Engineer: The target is mitochondrial succinate dehydrogenase assembly factor 2, from Eumetazoa: MPENGPNPYIERPNEGITEKRARLLYQSRKRGMSENGLILSTFAAKYLSSFDKDQLVLYDKLINIPSNDWDLFYWATGVKETPSEFQNEIMELLKKHVKNEAKETRYRQPDLY

The starting design is a 90-residue minibinder: ERERKREELRRMIERGEIRSYDELRDAVFEAFGLSEKDKELLRRLFDAFMNDDKGELARIAEETEGRERLERLFHIFIALIILLNQLARQ

Predicted structure:
């Protein structure tokens, strides 16, 4: 958990669903300059196009309220309990995403390189 | 320091020097200087995660003495998972 608590979430005025989806995709990829962003960028690429407005709001809160991206992965892997405010369908999708990528690599034979 | 070690491993993956889970696991063991006991705990953590074994995760947390030791073990485990997901994309 962040030491000073989560950042307040303020919904952006005049942001339609298309603009919100694009912003969240950008924010997920911007983190791709660090190891955390690789997981979020692939998650966003897979799921954001199918999210309705309520799901986009939940995702917006998930990636923008916590001050430390490592907490997302502590929660997604289950080594720390997910705070009640993030116990929702988006977190469950993230947990599934992280595990599926790990399973694919764990059991994959070395391929042509 | 911990971020530096993870970044070195990330670059090894990008260069093709780490190409399988086994190679990544061993590189993580070496990079973080894990004791044999901590290697075994990390293996248990990974297996519990892969099998959705919430009870085993709880047992590992309970069995690990010291908040700082448990947090270090969790950090290394998360680094392994992040890097494993990166390896999947290579």
């Amino acid at each position: 958990m962040p030491e000073n608590g989560p950042n307040p979430y303020i919904e952006r005025p005049n942001e339609g669903i298309t603009e919100k989806r694009a912003r969240l995709l950008y924010q997920s990829r911007k983190r791709g300059m660090s190891e955390n962003g690789l997981i979020l960028s692939t998650f966003a690429a897979k799921y954001l196009s199918s999210f309705d407005k309520d799901q986009l709001v939940l995702y917006d809160k998930l990636i923008n309220i916590p001050s430390n991206d490592w907490d997302l992965f502590y929660w997604a892997t289950g080594v720390k309990e997910t705070p009640s405010e993030f116990q929702n369908e988006i977190m469950e999708l993230l947990k599934k995403h992280v595990k599926n990528e790990a399973k694919e690599t764990r059991y994959r034979q070395p391929d042509l390189y | 320091e911990r971020e530096r070690k993870r970044e070195e491993l990330r670059r090894m993956i990008e260069r093709g020097e780490i190409r399988s889970y086994d190679e990544l696991r061993d590189a993580v063991f070496e990079a973080f200087g894990l004791s044999e006991k901590d290697k075994e705990l990390l293996r248990r953590l990974f297996d519990a995660f892969m099998n959705d074994d919430k009870g085993e995760l709880a047992r590992i947390a309970e069995e690990t003495e010291g908040r700082e030791r448990l947090e270090r073990l969790f950090h290394i485990f998360i680094a392994l998972i992040i890097l494993l997901n990166q390896l999947a994309r290579q």

How does it sit?

Analyst: Every structure and outcome here comes from computation, not laboratory measurement. Binder helix 5 supplies most of the interface. Its I78 and I82 rest against target W70 and F73, while its far end reaches target E101, T105 and R108. From helix 3, binder F49 and M50 cover the target stretch from V98 to R106, and nearby binder D52 pairs with target K99. Helix 1 lies beside target E35.

Engineer: What do A79->G and Q90->E do to predicted binding strength?

Analyst: It decreases. Binder A79 in helix 5 only grazes target W70, and terminal Q90 has no steady partner. The variant has no reliable placement. Glycine may loosen the helix, but the two edits cannot be separated.

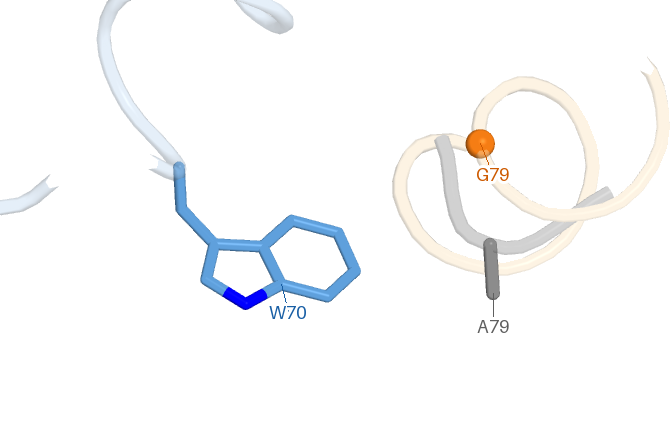
A79->G overlaid on the earlier pose near target W70, with the old side chain gray, the new one orange and target residues blue. Here and below, any dashes link polar atoms that lie close in one sampled model; only those that persist from model to model count as bonds in the text.

Engineer: Is the design with R19->P and Q86->F predicted to be the better binder?

Analyst: No, far worse, with no dependable pose. Binder loop residue R19 brushes target D111, and Q86 in helix 5 leans on target L38. Proline could strain the loop, or phenylalanine could crowd the interface.

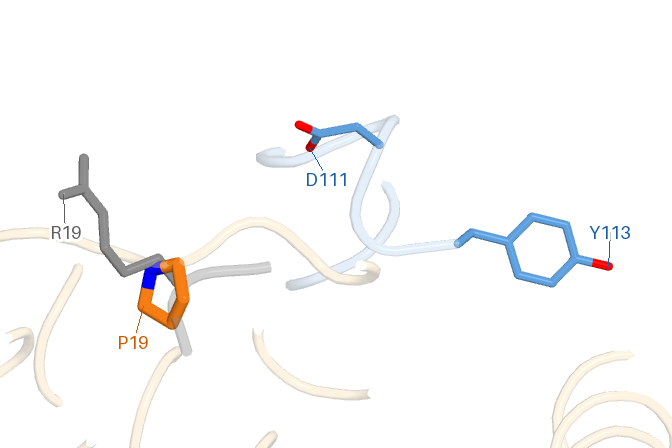
R19->P with target D111 and Y113.

Engineer: Is the target expected to be held less tightly after I82->V and A88->I?

Analyst: Yes, much less tightly, and the pose becomes uncertain. Binder I82 sits among target E35, I39, W70 and F73, where valine would fill less space. Binder A88 hydrogen-bonds through the backbone to target T105 and R108, which a branched side chain might disturb.

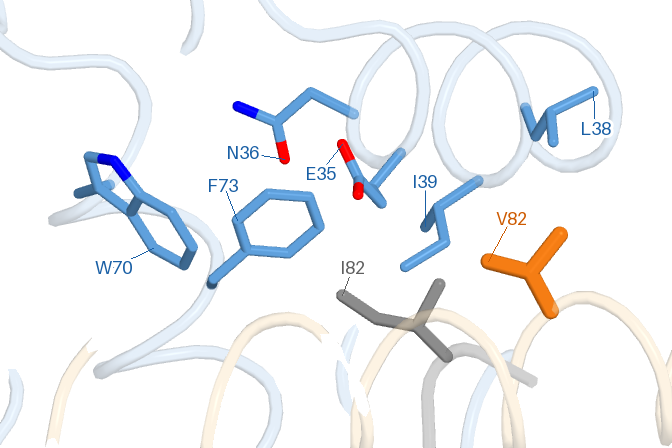
I82->V among target E35, I39, W70 and F73.

Engineer: Do I78->L and A88->M make a worse binder than the incumbent?

Analyst: Yes, it is predicted to bind worse, without a clear placement. Binder I78 nestles against target W70, F73, Y74 and T77. Leucine's different branching may fit poorly there, though the longer side chain at binder position 88 could equally be responsible.

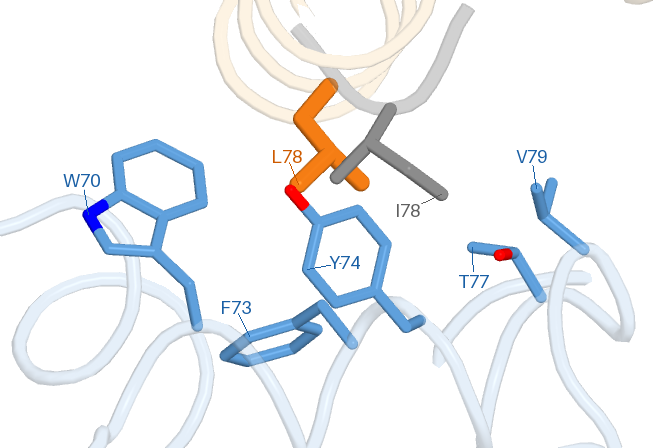
I78->L beside target W70, F73, Y74 and T77.

Engineer: How do E3->R and F46->V affect modelled binding strength?

Analyst: It increases. Binder E3 in helix 1 puts a negative charge near target E35. Arginine removes that repulsion, a plausible benefit, although it finds no steady partner. In helix 3, V46 only skims target R106, against which F46 rested. Neither edit is isolated, and both enter the new incumbent.

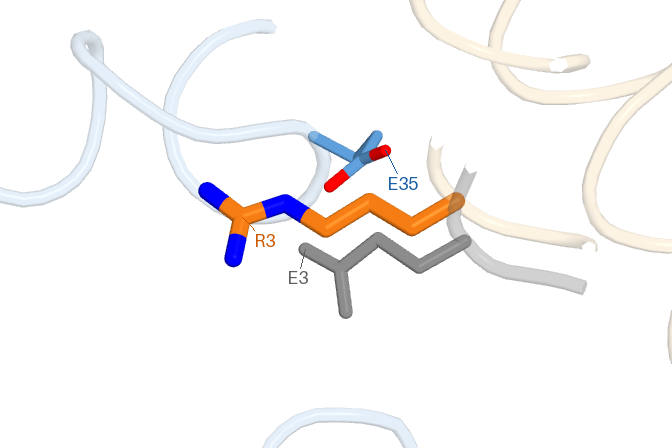
E3->R near target E35.

Engineer: Is the I81->L variant predicted to bind better?

Analyst: No, far worse. Either side chain at this helix 5 position touches target T77, but backbone hydrogen bonds from binder L87 to target R108 and binder A88 to target T105 disappear. Leucine's shape may unsettle the end of the helix.

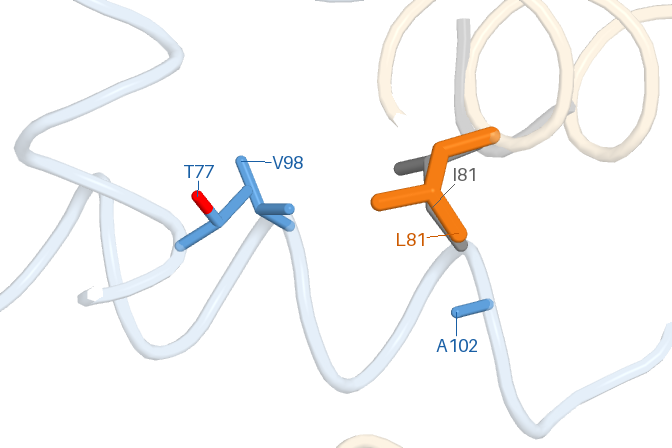
I81->L with target T77, V98 and A102.

Engineer: Will the predicted grip on the target loosen after D52->L?

Analyst: Yes, greatly, and no trustworthy pose remains. Binder loop residue D52 lies against target K99 and forms a salt bridge with it. Leucine cannot pair with that charge, which suggests the bridge is an important anchor.

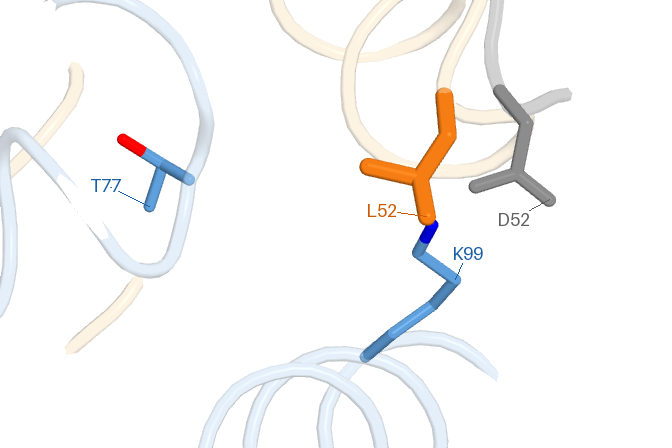
D52->L overlaid on the earlier pose, with target T77 and K99.

Engineer: Does A88->N leave a worse binder than the incumbent?

Analyst: No, it is predicted to bind better and becomes the incumbent. Binder N88 lies against target R108, replacing alanine's backbone bonds to target T105 and R108. The pose shifts: binder R6, R19 and Y21 gain target S34, Y113 and T105 respectively, while binder F77 leaves target T77 and V79. Asparagine may suit these polar surroundings, but the gain could come from the wider rearrangement.

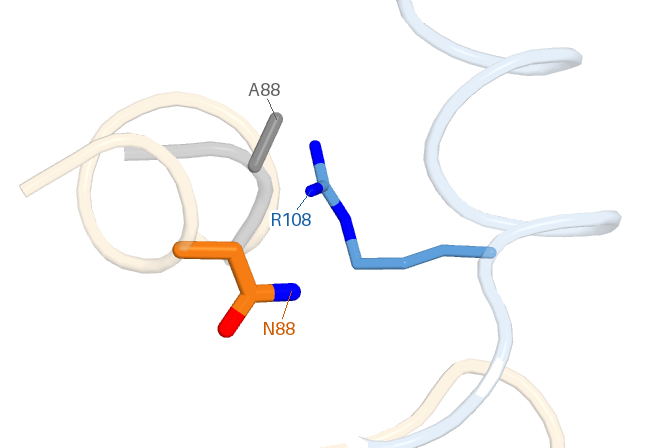
A88->N beside target R108, with the old binder overlaid on the new pose.

Engineer: What is the predicted effect of M50->I and R89->N on binding strength?

Analyst: It drops sharply, leaving the pose unresolved. Binder M50 spans target A102, K103 and R106, and binder R89 forms salt bridges with target E101 and E104. Isoleucine has less reach and asparagine has no charge, so either could matter.

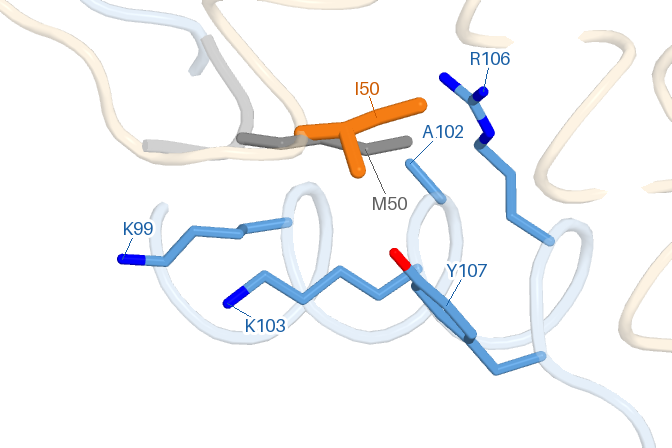
M50->I facing target A102, K103 and R106.

Engineer: Are F49->E and Q86->Y predicted to give the better binder?

Analyst: No, a far worse one that has no settled pose. Binder F49 covers target T77, V98 and K99, where glutamate would put charge against partly nonpolar surface. Binder Q86 now touches target T42 and hydrogen-bonds to target E101, an arrangement tyrosine may be too large to keep.

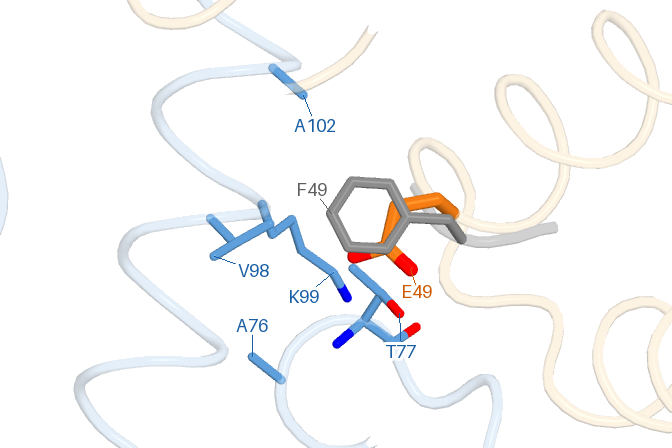
F49->E near target T77, V98 and K99.

Engineer: Should we expect looser binding after Y21->D and M50->S?

Analyst: Yes, the prediction is much looser, with the placement in doubt. Binder Y21 in helix 2 rests on target T105 and R106, next to the patch under binder M50. Both replacements are small and polar, probably stripping packing from around target R106.

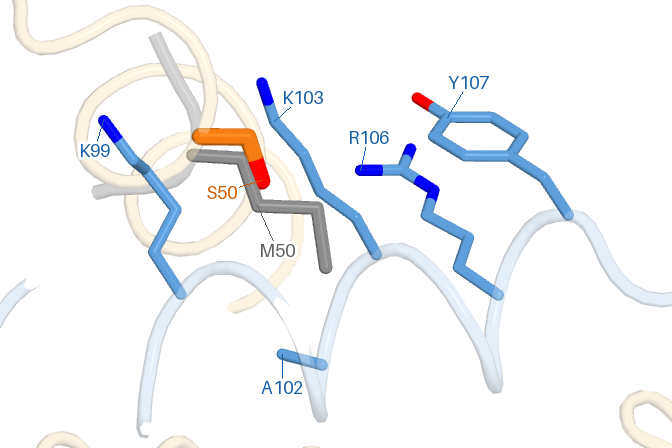
M50->S overlaid on the earlier pose, with target A102, K103 and R106.

Engineer: Is the design with N85->Y and R89->K worse than the incumbent?

Analyst: Yes, its modelled binding is far worse, and it lacks a credible pose. Binder N85 hydrogen-bonds to target E101, E104 and R108, where tyrosine may not fit. Lysine keeps the charge of binder R89 but offers different hydrogen-bonding geometry.

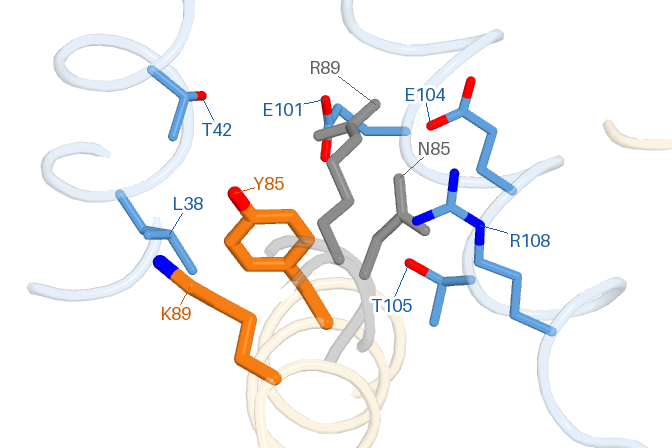
N85->Y and R89->K with target E101, E104, T105 and R108.

Engineer: How does computed binding strength respond to R6->Y?

Analyst: It falls steeply. Binder R6 in helix 1 has a salt bridge to target E35 and a hydrogen bond to target S34. Tyrosine gives these up, though it touches E35 and bonds to its backbone. The pose moves, and binder I78 gains target W70 and Y74, but that apparently cannot offset the losses.

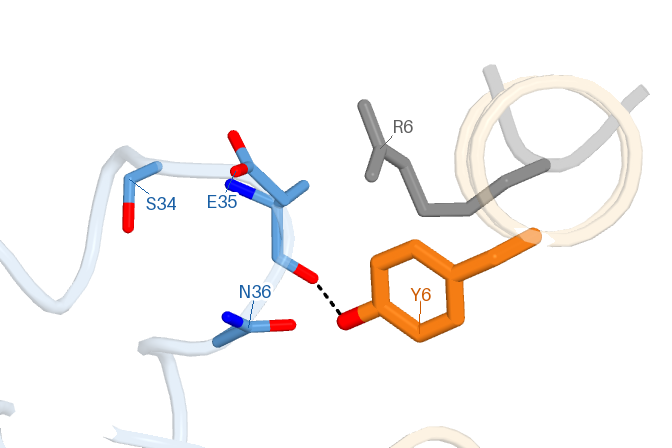
R6->Y beside target S34, E35 and N36.

Engineer: Is the variant with H75->W and N85->K predicted to be better?

Analyst: No, far worse, and it cannot be placed reliably. Binder H75 in helix 5 sits among target M33, E35, W70 and F73 and hydrogen-bonds to target N36. Tryptophan might overfill that space, while lysine might break the hydrogen bonds of binder N85.

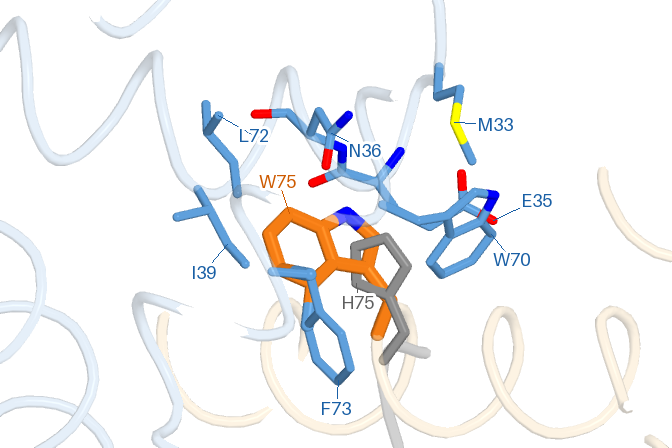
H75->W among target M33, E35, N36, W70 and F73.

Engineer: Is the target predicted to be bound less tightly after R89->N alone?

Analyst: Yes, far less tightly. The binder loses its salt bridges from this position to target E101 and E104, and asparagine makes no lasting contact. A long, positive side chain seems important here. This edit could also account for the earlier decline when paired with M50->I.

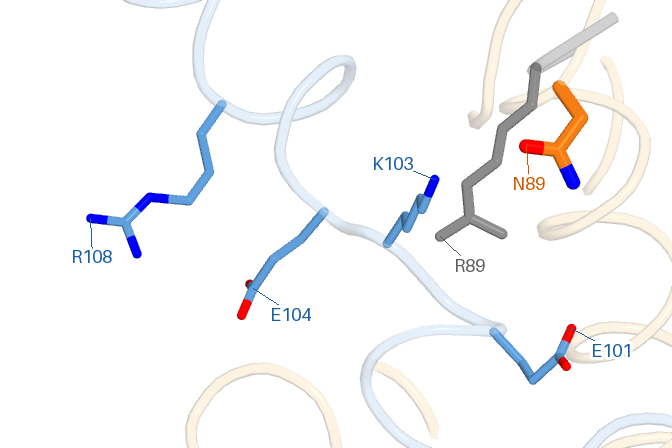
R89->N near target E101 and E104.

Engineer: Does N85->K alone bind worse than the incumbent?

Analyst: Yes, far worse in the prediction, with no convincing pose. Although target E101 and E104 are acidic, lysine may be too long for the space or be repelled by target R108. The earlier pairing therefore says little about H75->W.

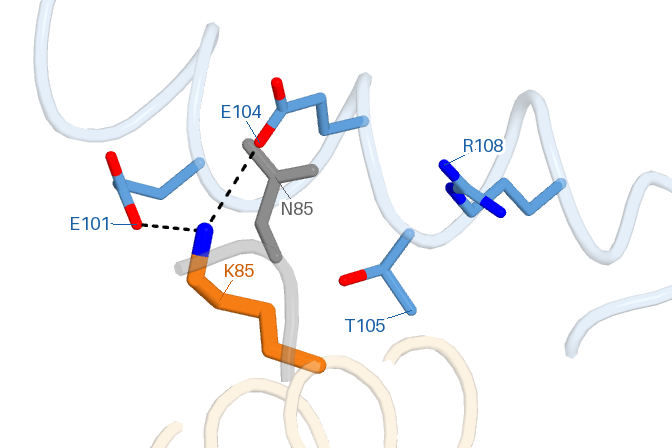
N85->K facing target E101, E104 and R108.

Engineer: What happens to predicted binding strength with L84->M and N85->T?

Analyst: It increases, and both edits join the incumbent. Binder M84 keeps leucine's contact with target T105, adds target A102 and makes a backbone hydrogen bond to T105. Binder T85 trades asparagine's hydrogen bonds for packing against target L38, I39 and E101. As the pose shifts, binder R3 pairs with target E35 and binder F77 regains target T77. Snugger packing may explain the gain, but neither edit can claim it alone.

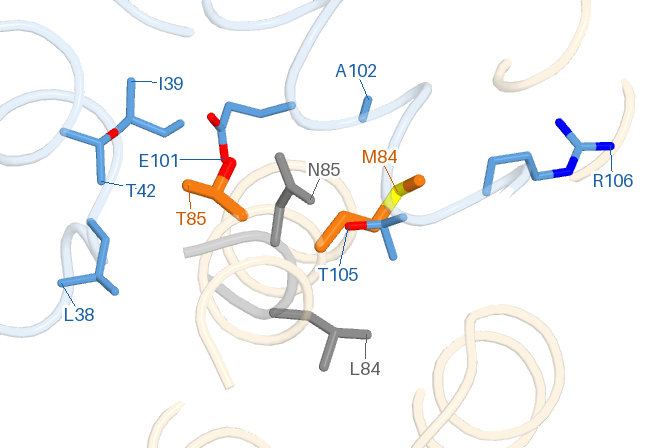
L84->M and N85->T with target L38, I39, E101, A102 and T105, the old binder overlaid on the new pose.

Engineer: Is the design with D52->Q and H75->I predicted to be the better binder?

Analyst: No, far worse. Binder Q52 still touches target K99 but has no salt bridge. Binder I75 extends histidine's contact with target W70 to target F73, Y74 and T77, yet the pose shifts and binder R3 loses target E35. Charge loss at position 52 fits the D52->L result, though isoleucine may contribute.

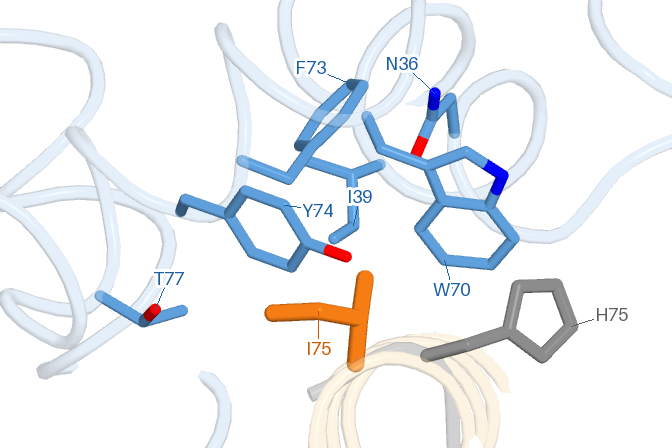
H75->I near target W70, F73, Y74 and T77, with the old binder overlaid on the new pose.

Engineer: Will modelled binding be less tight after F49->H and F74->I?

Analyst: Yes, much less tight. Binder H49 hydrogen-bonds to the backbone of target T77 but loses phenylalanine's contact with target V98. In helix 5, binder I74 touches target Y74 instead of target V79. Giving up those nonpolar contacts is a likely cost.

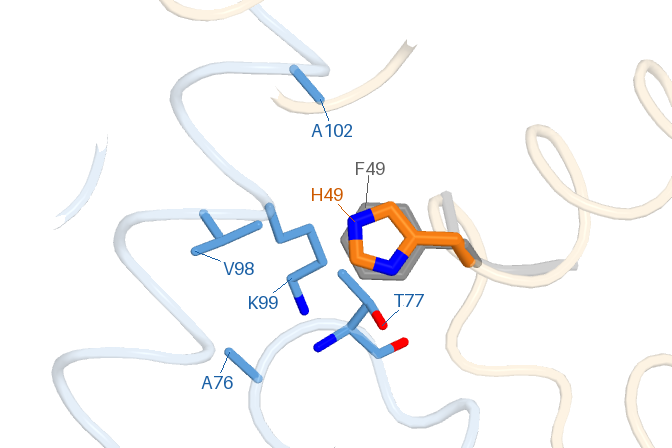
F49->H with target T77, V98 and K99.

Engineer: Which design is best overall?

Analyst: The one carrying E3->R, F46->V, L84->M, N85->T and A88->N, which has a confident interface and is predicted to bind far better than the start: ERRRKREELRRMIERGEIRSYDELRDAVFEAFGLSEKDKELLRRLVDAFMNDDKGELARIAEETEGRERLERLFHIFIALIILMTQLNRQ

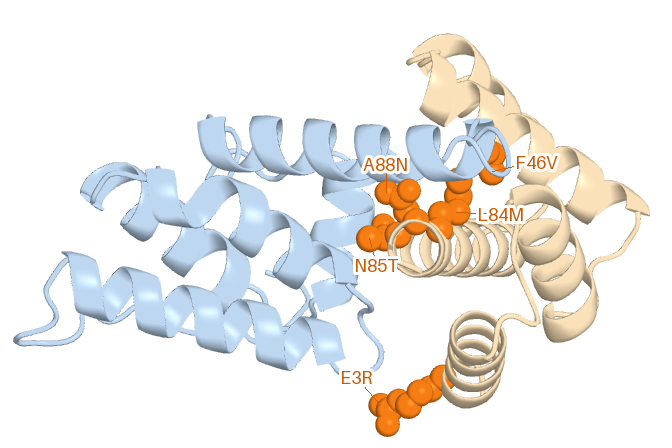
The final complex, with the target pale blue, the binder pale orange and side chains that differ from the start as orange spheres.

Engineer: What does this target want from a binder?

Analyst: The predictions favor a nonpolar center, with binder I78 and I82 against target W70 and F73, and binder I81 specifically isoleucine rather than leucine against target T77. Binder F49, F74 and F77 cover target T77, V79 and V98, while binder Y21, M50 and M84 cover the patch from target A102 to R106, though support for these comes from contacts and paired edits.

Around that center, they favor complementary charges: binder R6, and perhaps R3, at target E35, binder D52 at target K99, and binder R89 at target E101. Near the end of helix 5, they favor a compact residue at binder position 85 and asparagine at 88, which finally hydrogen-bonds to target E101 and E104. They disfavor long or bulky side chains at 85 and neutral replacements at 6, 52 or 89, even when new contacts appear elsewhere.